Q: The target is cell shape-determining protein MreC, from a marine metagenome.

Target sequence: MLKEQLIQFTLMNSELESYHQENVRLKEMLNFTINQPLHFITANVVNHNFGLPTNSITIDVGAKDSIVENLTVMDENGLLGKTIQVGDHAALTQLITDKNFRVSIRIGQDRALGLFIPTHGKYGLLEGVRKSMPLTEGEIAYTSGISEIYPPNIPVARVVSIKRDENNPFQHIVVELVGSLENLDYVFVIL

Starting nanobody: QVQLQESGGGLVQPGGSLRLSCAASGRTFWAFGMGWFRQAPGKGREFVASIDPYGTSTDYTDSVKGRFTISRDNAKNTMYLQMNNLKPEDTATYYCARGFVAEPGPSPEEYLHWGQGTQVTVSS

The two are predicted to dock like this:
Amino acid sequence: MLKEQLIQFTLMNSELESYHQENVRLKEMLNFTINQPLHFITANVVNHNFGLPTNSITIDVGAKDSIVENLTVMDENGLLGKTIQVGDHAALTQLITDKNFRVSIRIGQDRALGLFIPTHGKYGLLEGVRKSMPLTEGEIAYTSGISEIYPPNIPVARVVSIKRDENNPFQHIVVELVGSLENLDYVFVIL
Amino acid sequence: QVQLQESGGGLVQPGGSLRLSCAASGRTFWAFGMGWFRQAPGKGREFVASIDPYGTSTDYTDSVKGRFTISRDNAKNTMYLQMNNLKPEDTATYYCARGFVAEPGPSPEEYLHWGQGTQVTVSS
């Protein structure tokens, strides 16, 4: 009876120590991954691909520069798009102005979730933001970090008008892109 | 290109105060988080403080908490560091930096643009 209880207690202590050691190791691995700073590479824009179905640019970095598909592309002002096709020394980048481009965003002090949709030129809409969420003109929408493509907290667009329609549970939010889409000379690719 | 310029450094006695300023060019200052770093001779750059775009979320390294206050004035494109009760260990070149995200962490790699630095010397 007492001998069996001592054996069980010893086995329990051994298991607890093993779980503790694994917990410490998992925390160390997680902390290393989470605390890795964002790295980026500078790339030149070598072509605007006006004749293609996708509104895109070609940048002069590719697989030999560690570029893969679905990397965030931005300039010093904010989000520009993502890589979508990668050659050895060049990559095709889908621009945020492309009609099929979508990015999940957060906006306002309540960090309301929404979806950016391009409309025309430097403008777009934020969809899915409820009427109850307080917003003001001039506020910045940032990437939400929900997808694996875009890190959180990258500036996307600034609110230029807000309208509330009685028959729509969501606000009508027109935004202006913060990235510089004119005279694109160089970009940053987030690795 | 964004350019950052620090000012307000100088020589001060222990227990004194200084206010550093960081003037930023460009109209996107208000969209990004900002930070202060410092570098003593023979050491790497050390995180001092950071501030979000709205000025409502701040972070400080432990050695300056309660003595230093970071703030920003987006209308003037300027960030500040109020440094009180200065100690000899605060002697360093102070750099302002602009993040490429709204809430950059304490790592220098999360900051895209850097100023040239301003010297702060705390000496009797």

A: All structures and binding outcomes here are computed predictions, not measurements.

Q: Numbering each chain sequentially, what's the predicted binding outcome of changing the binder's alanine 31 to methionine and valine 101 to isoleucine?

A: An improvement on the start, which has no reliable pose. Met31 in CDR1 rests against the target's Ile140 and Val178, with a backbone hydrogen bond to Tyr142. Ile101 in CDR3 meets the target's Asn153 and Ile154. Added hydrophobic surface probably helps, though either replacement could be responsible. This becomes the working design.

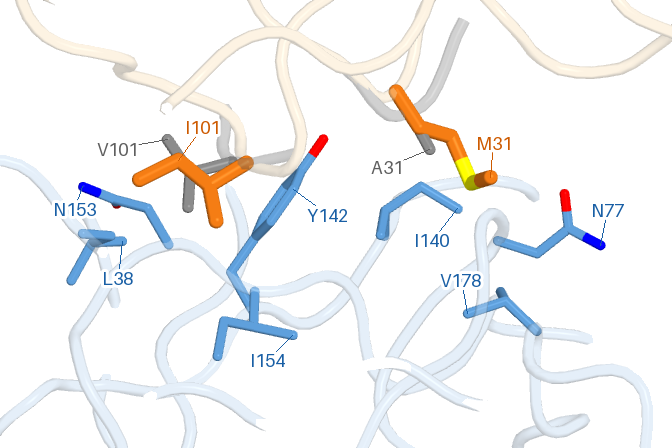
Alanine 31 to methionine and valine 101 to isoleucine near target Ile140, Val178 and Ile154, with old side chains gray, new ones orange and target residues blue. Throughout, dashed lines are the polar contacts of just the one model drawn; the text counts only contacts that most of the models share.

Q: With glutamate 103 to glutamine and glutamate 110 to asparagine, is binding expected to hold, rise or fall?

A: Likely to fall sharply. In CDR3, Glu103 lay against the target's Asn153, while Glu110 touched its Leu38 and hydrogen-bonded to that backbone. With both charges removed, no dependable pose emerges, and the pair is dropped.

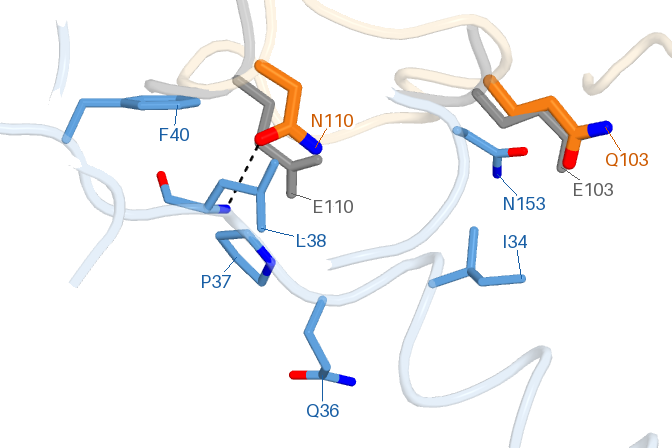
Glutamate 103 to glutamine and glutamate 110 to asparagine, with target Leu38 and Asn153.

Q: Is the target predicted to be bound less tightly after arginine 98 to histidine and phenylalanine 100 to arginine?

A: Yes, much less tightly. These CDR3 positions supplied a hydrogen bond to the target's Glu76 backbone and a ring against its Phe40 and Phe188. Histidine has less reach and arginine brings charge to an aromatic patch; either might explain why the pose becomes uncertain.

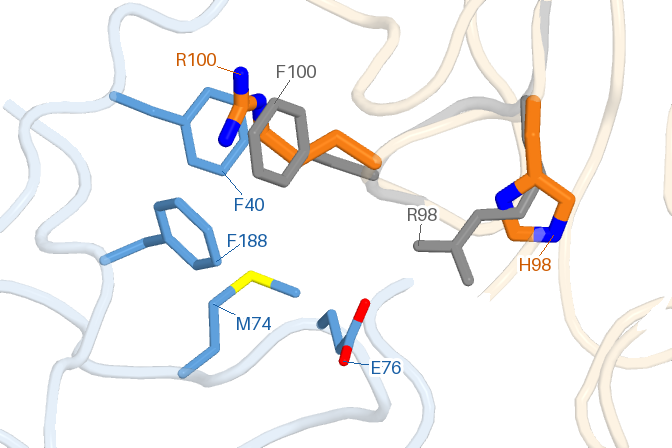
Arginine 98 to histidine and phenylalanine 100 to arginine, overlaid on the earlier pose by target Phe40, Glu76 and Phe188.

Q: Is the modelled binder worse than the working design after arginine 98 to lysine and phenylalanine 100 to isoleucine?

A: Yes, far worse, again without a trustworthy pose. Keeping a positive charge at 98 and a hydrophobic group at 100 is not enough, so shape may matter at one or both.

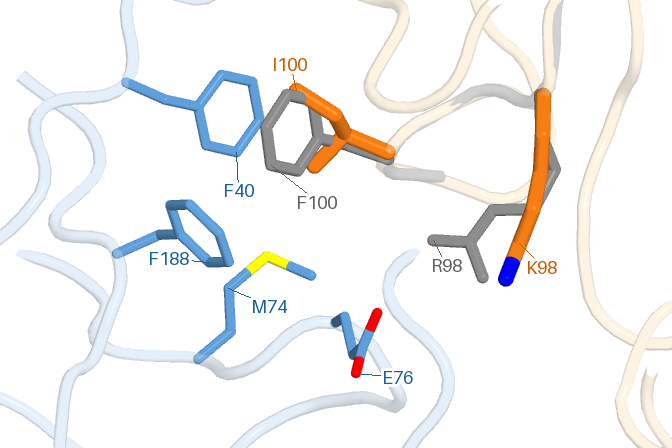
Arginine 98 to lysine and phenylalanine 100 to isoleucine, overlaid on the earlier pose by target Phe40, Glu76 and Phe188.

Q: What's the computed outcome of phenylalanine 100 to methionine alone?

A: A large reduction, with no convincing pose. Methionine is hydrophobic but flexible, which suggests that the target's Phe40 and Phe188 favor a flat aromatic partner. Phe100 stays.

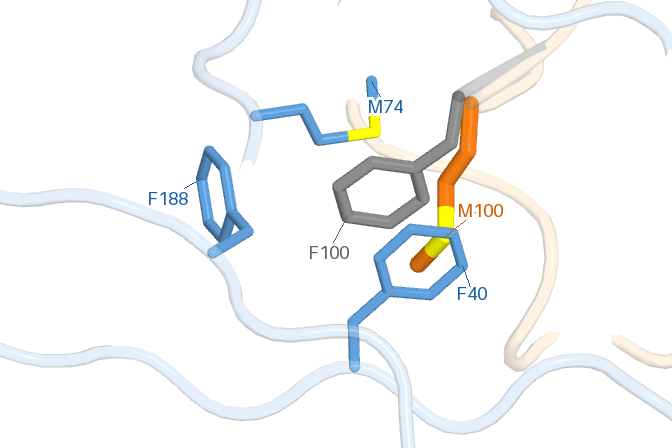
Phenylalanine 100 to methionine, overlaid on the earlier pose by target Phe40, Met74 and Phe188.

Q: Should tryptophan 30 to serine with glutamate 110 to asparagine be expected to keep, gain or lose binding?

A: Likely to gain a great deal. In CDR1, Trp30 leaned on the target's Ile140, whereas Ser30 only grazes Tyr142. Asn110 preserves the contact and backbone hydrogen bond with target Leu38. The binder's Met31, Tyr54 and Phe100 pick up the target's Pro155, Gln109 and Met74, respectively. Shedding bulk may let the loops settle, but neither replacement is tested alone. Both enter the working design.

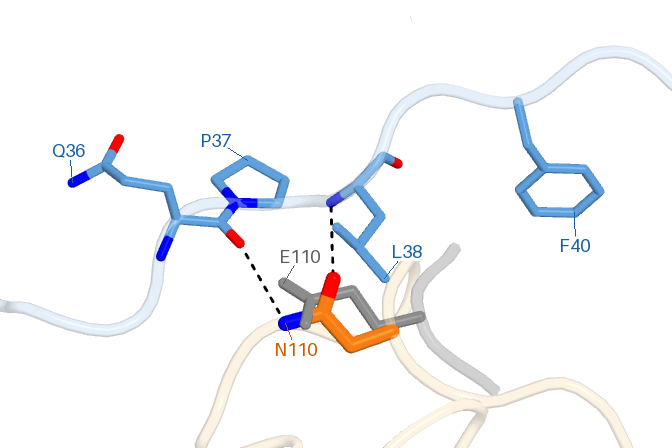
Glutamate 110 to asparagine, with target Gln36, Pro37 and Leu38.

Q: Does predicted binding loosen after methionine 31 to alanine and tyrosine 54 to phenylalanine?

A: Yes, it loosens. Ala31 retains the other contacts of Met31 but misses the target's Val178. In CDR2, Tyr54 lay on the target's Gly108 and Gln109; without the hydroxyl, Phe54 just brushes Gln109. These losses seem to outweigh a new hydrogen bond from binder Thr28 to target Asn77.

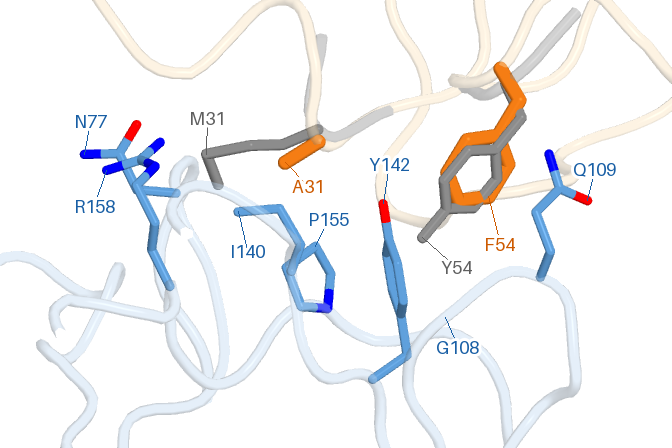
Methionine 31 to alanine and tyrosine 54 to phenylalanine, with target Gly108, Gln109, Ile140 and Pro155.

Q: Does glutamate 103 to glutamine by itself give a worse binder in the predictions?

A: Yes, far worse. Glu103 only skims the target's Asn35, Arg111 and Asn153, and glutamine skims just Asn153. Lost attraction to Arg111 could contribute, but such faint contacts don't explain so large a drop.

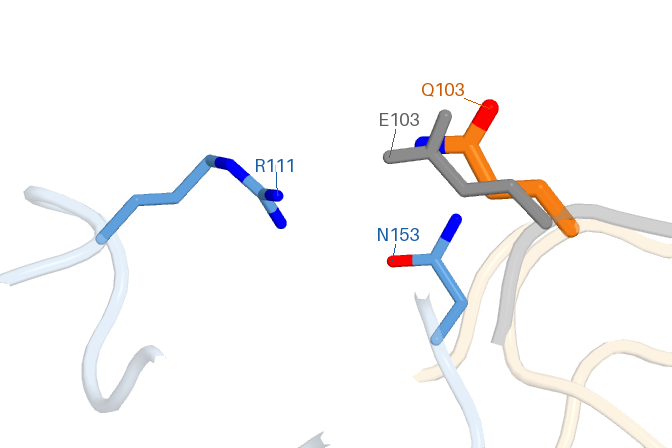
Glutamate 103 to glutamine, with target Arg111 and Asn153.

Q: What's the predicted result of tyrosine 54 to glutamate and glutamate 103 to isoleucine?

A: A reduction. Glu54 makes no lasting contact where tyrosine covered the target's Gly108 and Gln109. Ile103 settles against target Asn153. The drop is smaller than with glutamine at 103, so packing may partly substitute for charge there.

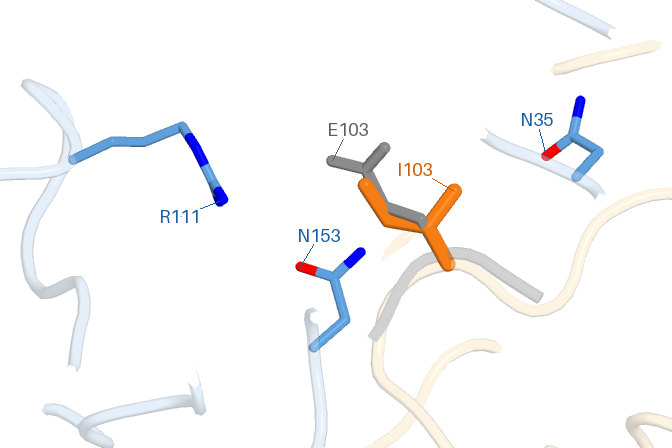
Glutamate 103 to isoleucine, with target Asn35, Arg111 and Asn153.

Q: Is binding expected to hold, rise or fall with tyrosine 54 to serine and glycine 105 to methionine?

A: Likely to fall. Ser54 loses tyrosine's hold on the target. In CDR3, Met105 presses on target Asn35, which glycine hardly reached, and binder Asn110 gains target Pro37. However, binder Arg27 approaches the target's like-charged Arg158. Repulsion or the missing ring could be the cost.

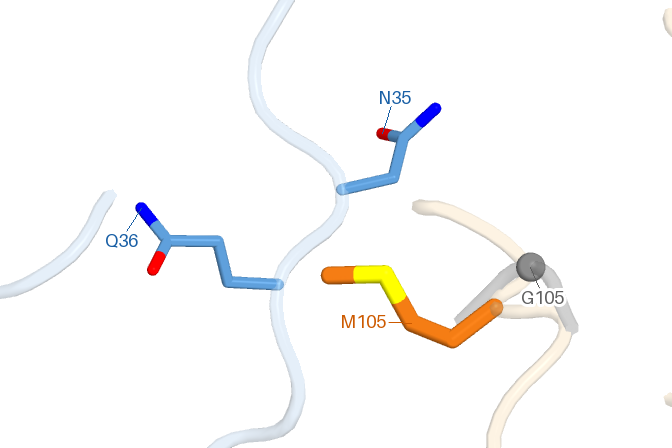
Glycine 105 to methionine by target Asn35 and Gln36, with the old binder overlaid on the new pose.

Q: Is the target held less tightly in the model after phenylalanine 32 to tyrosine and alanine 102 to glycine?

A: Yes, much less, and the pose is unresolved. Phe32 in CDR1 sat against the target's Asn77 and Pro155. Ala102 in CDR3 touched its Tyr142 and Asn153, bonding backbone to backbone with the latter. The added hydroxyl may crowd the site, or glycine may slacken the loop.

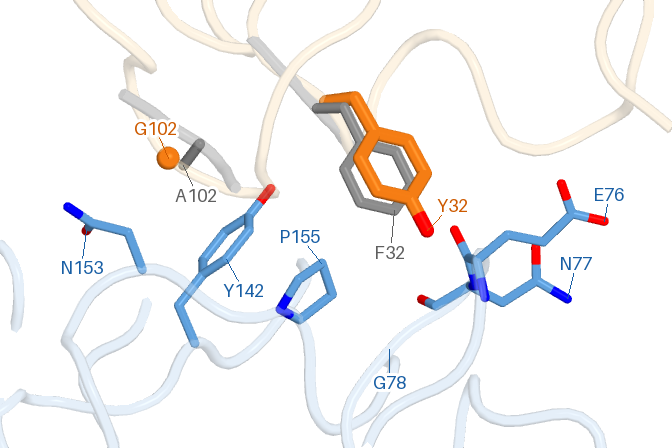
Phenylalanine 32 to tyrosine and alanine 102 to glycine, overlaid on the earlier pose by target Asn77, Tyr142, Asn153 and Pro155.

Q: Is the binder predicted to be worse after phenylalanine 100 to lysine and glycine 105 to phenylalanine?

A: Yes, far worse, with no reliable pose. Lysine puts a charge where the ring met the target's Phe40, Met74 and Phe188. That fits the earlier losses at 100, although bulk at 105, near target Asn35, may also hurt.

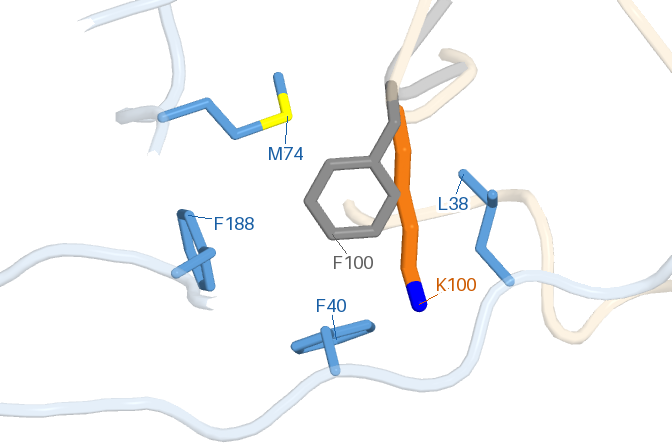
Phenylalanine 100 to lysine, overlaid on the earlier pose by target Phe40, Met74 and Phe188.

Q: What's the computed outcome of glycine 105 to leucine and glutamate 109 to asparagine?

A: A large reduction. Leu105 grazes target Pro37 instead of Asn35, and Asn109 keeps glutamate's faint contacts with target Pro37, Leu38 and Phe40. The binder's Phe100, Pro106 and Ser107 lose the target's Met74, Asn35 and Pro37, respectively, suggesting that CDR3 is disturbed.

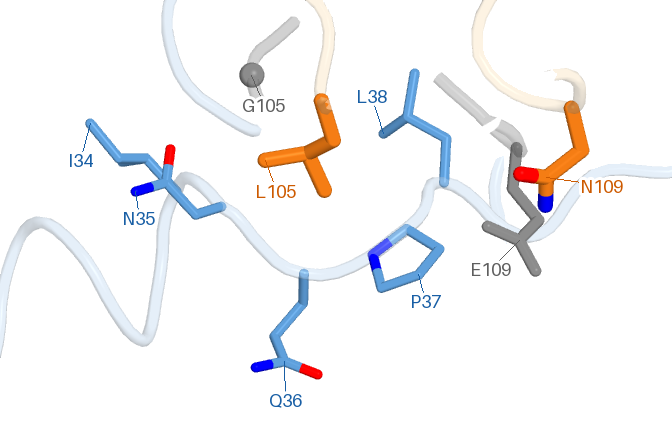
Glycine 105 to leucine and glutamate 109 to asparagine, with target Asn35, Pro37 and Leu38.

Q: Is asparagine 110 to tryptophan expected to keep, gain or lose binding?

A: Likely to lose it heavily. The contact and hydrogen bond with target Leu38 give way to packing on Ile190, and the pose moves. Binder Glu109 gains target His39, but Pro106 and Ser107 let go of target Asn35 and Pro37. The ring is probably too bulky here.

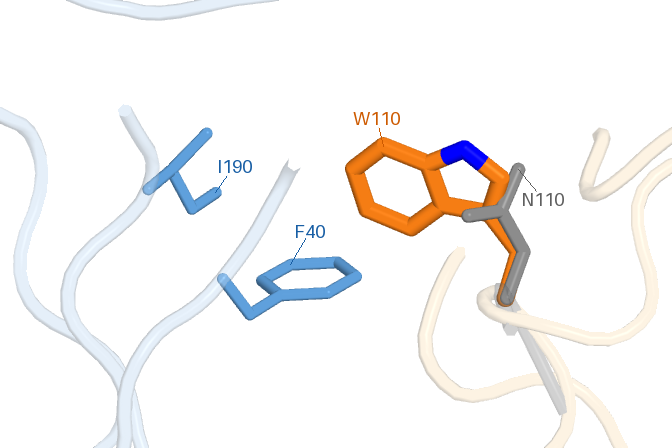
Asparagine 110 to tryptophan by target Phe40 and Ile190, with the old binder overlaid on the new pose.

Q: Does predicted binding weaken after serine 107 to tyrosine?

A: No, it strengthens. Serine at this CDR3 position met only the target's Pro37. Tyrosine spans Asn35, Gln36 and Pro37 and hydrogen-bonds to the Asn35 backbone. That broader hold apparently outweighs binder Phe100 losing target Met74 and Pro106 losing Asn35. The replacement is kept.

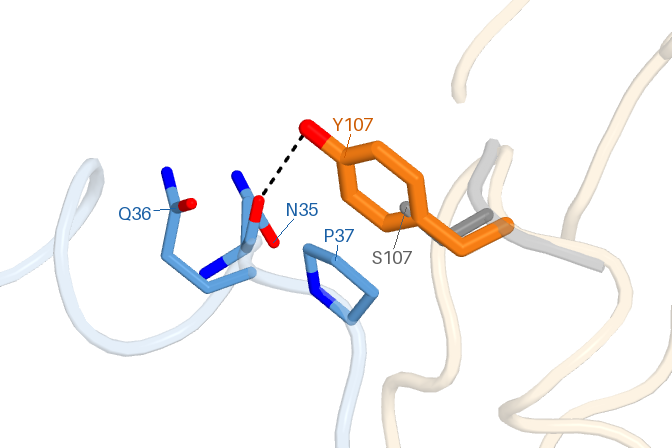
Serine 107 to tyrosine, with target Asn35, Gln36 and Pro37.

Q: Which design comes out best overall?

A: This last one, carrying Ser30, Met31, Ile101, Tyr107 and Asn110. It has a confident modelled interface and is predicted to bind far better than the start.

Final sequence: QVQLQESGGGLVQPGGSLRLSCAASGRTFSMFGMGWFRQAPGKGREFVASIDPYGTSTDYTDSVKGRFTISRDNAKNTMYLQMNNLKPEDTATYYCARGFIAEPGPYPENYLHWGQGTQVTVSS

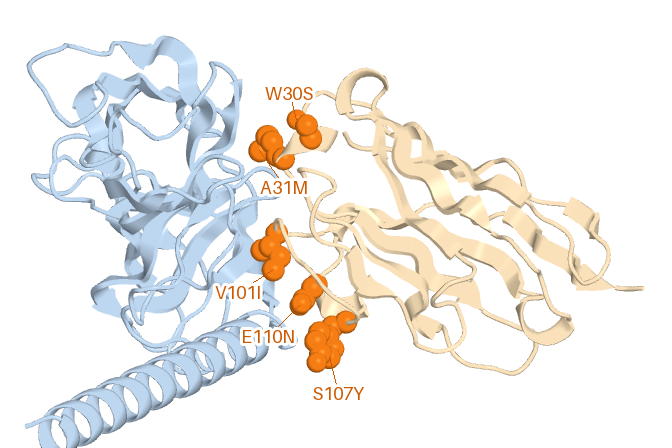
The final complex, with the target pale blue, the binder pale orange and side chains that differ from the start as orange spheres.

Q: What does this target want from a binder?

A: The predictions favor aromatic Phe100 against the target's Phe40 and Phe188, and Tyr107 along its loop from Asn35 to Pro37. They favor a compact polar residue at 110, where asparagine bonds to the target's Gln36 and Leu38 backbones, and glutamate over glutamine at 103.

Evidence from paired replacements is less certain. It supports small Ser30, hydrophobic Met31 against target Ile140, Pro155 and Val178, and Ile101 against target Leu38, Asn153 and Ile154. It also supports keeping the rings of Phe32 and Tyr54, Arg98 bonded to the target's Glu76 backbone, and small Ala102 beside its Asn153. The binder's Leu112 and His113 also contact target Glu76 but are untested.

The predictions disfavor nonaromatic residues at 100 and tryptophan at 110. Replacing Tyr54 or enlarging Gly105 also fares poorly, though always alongside another change.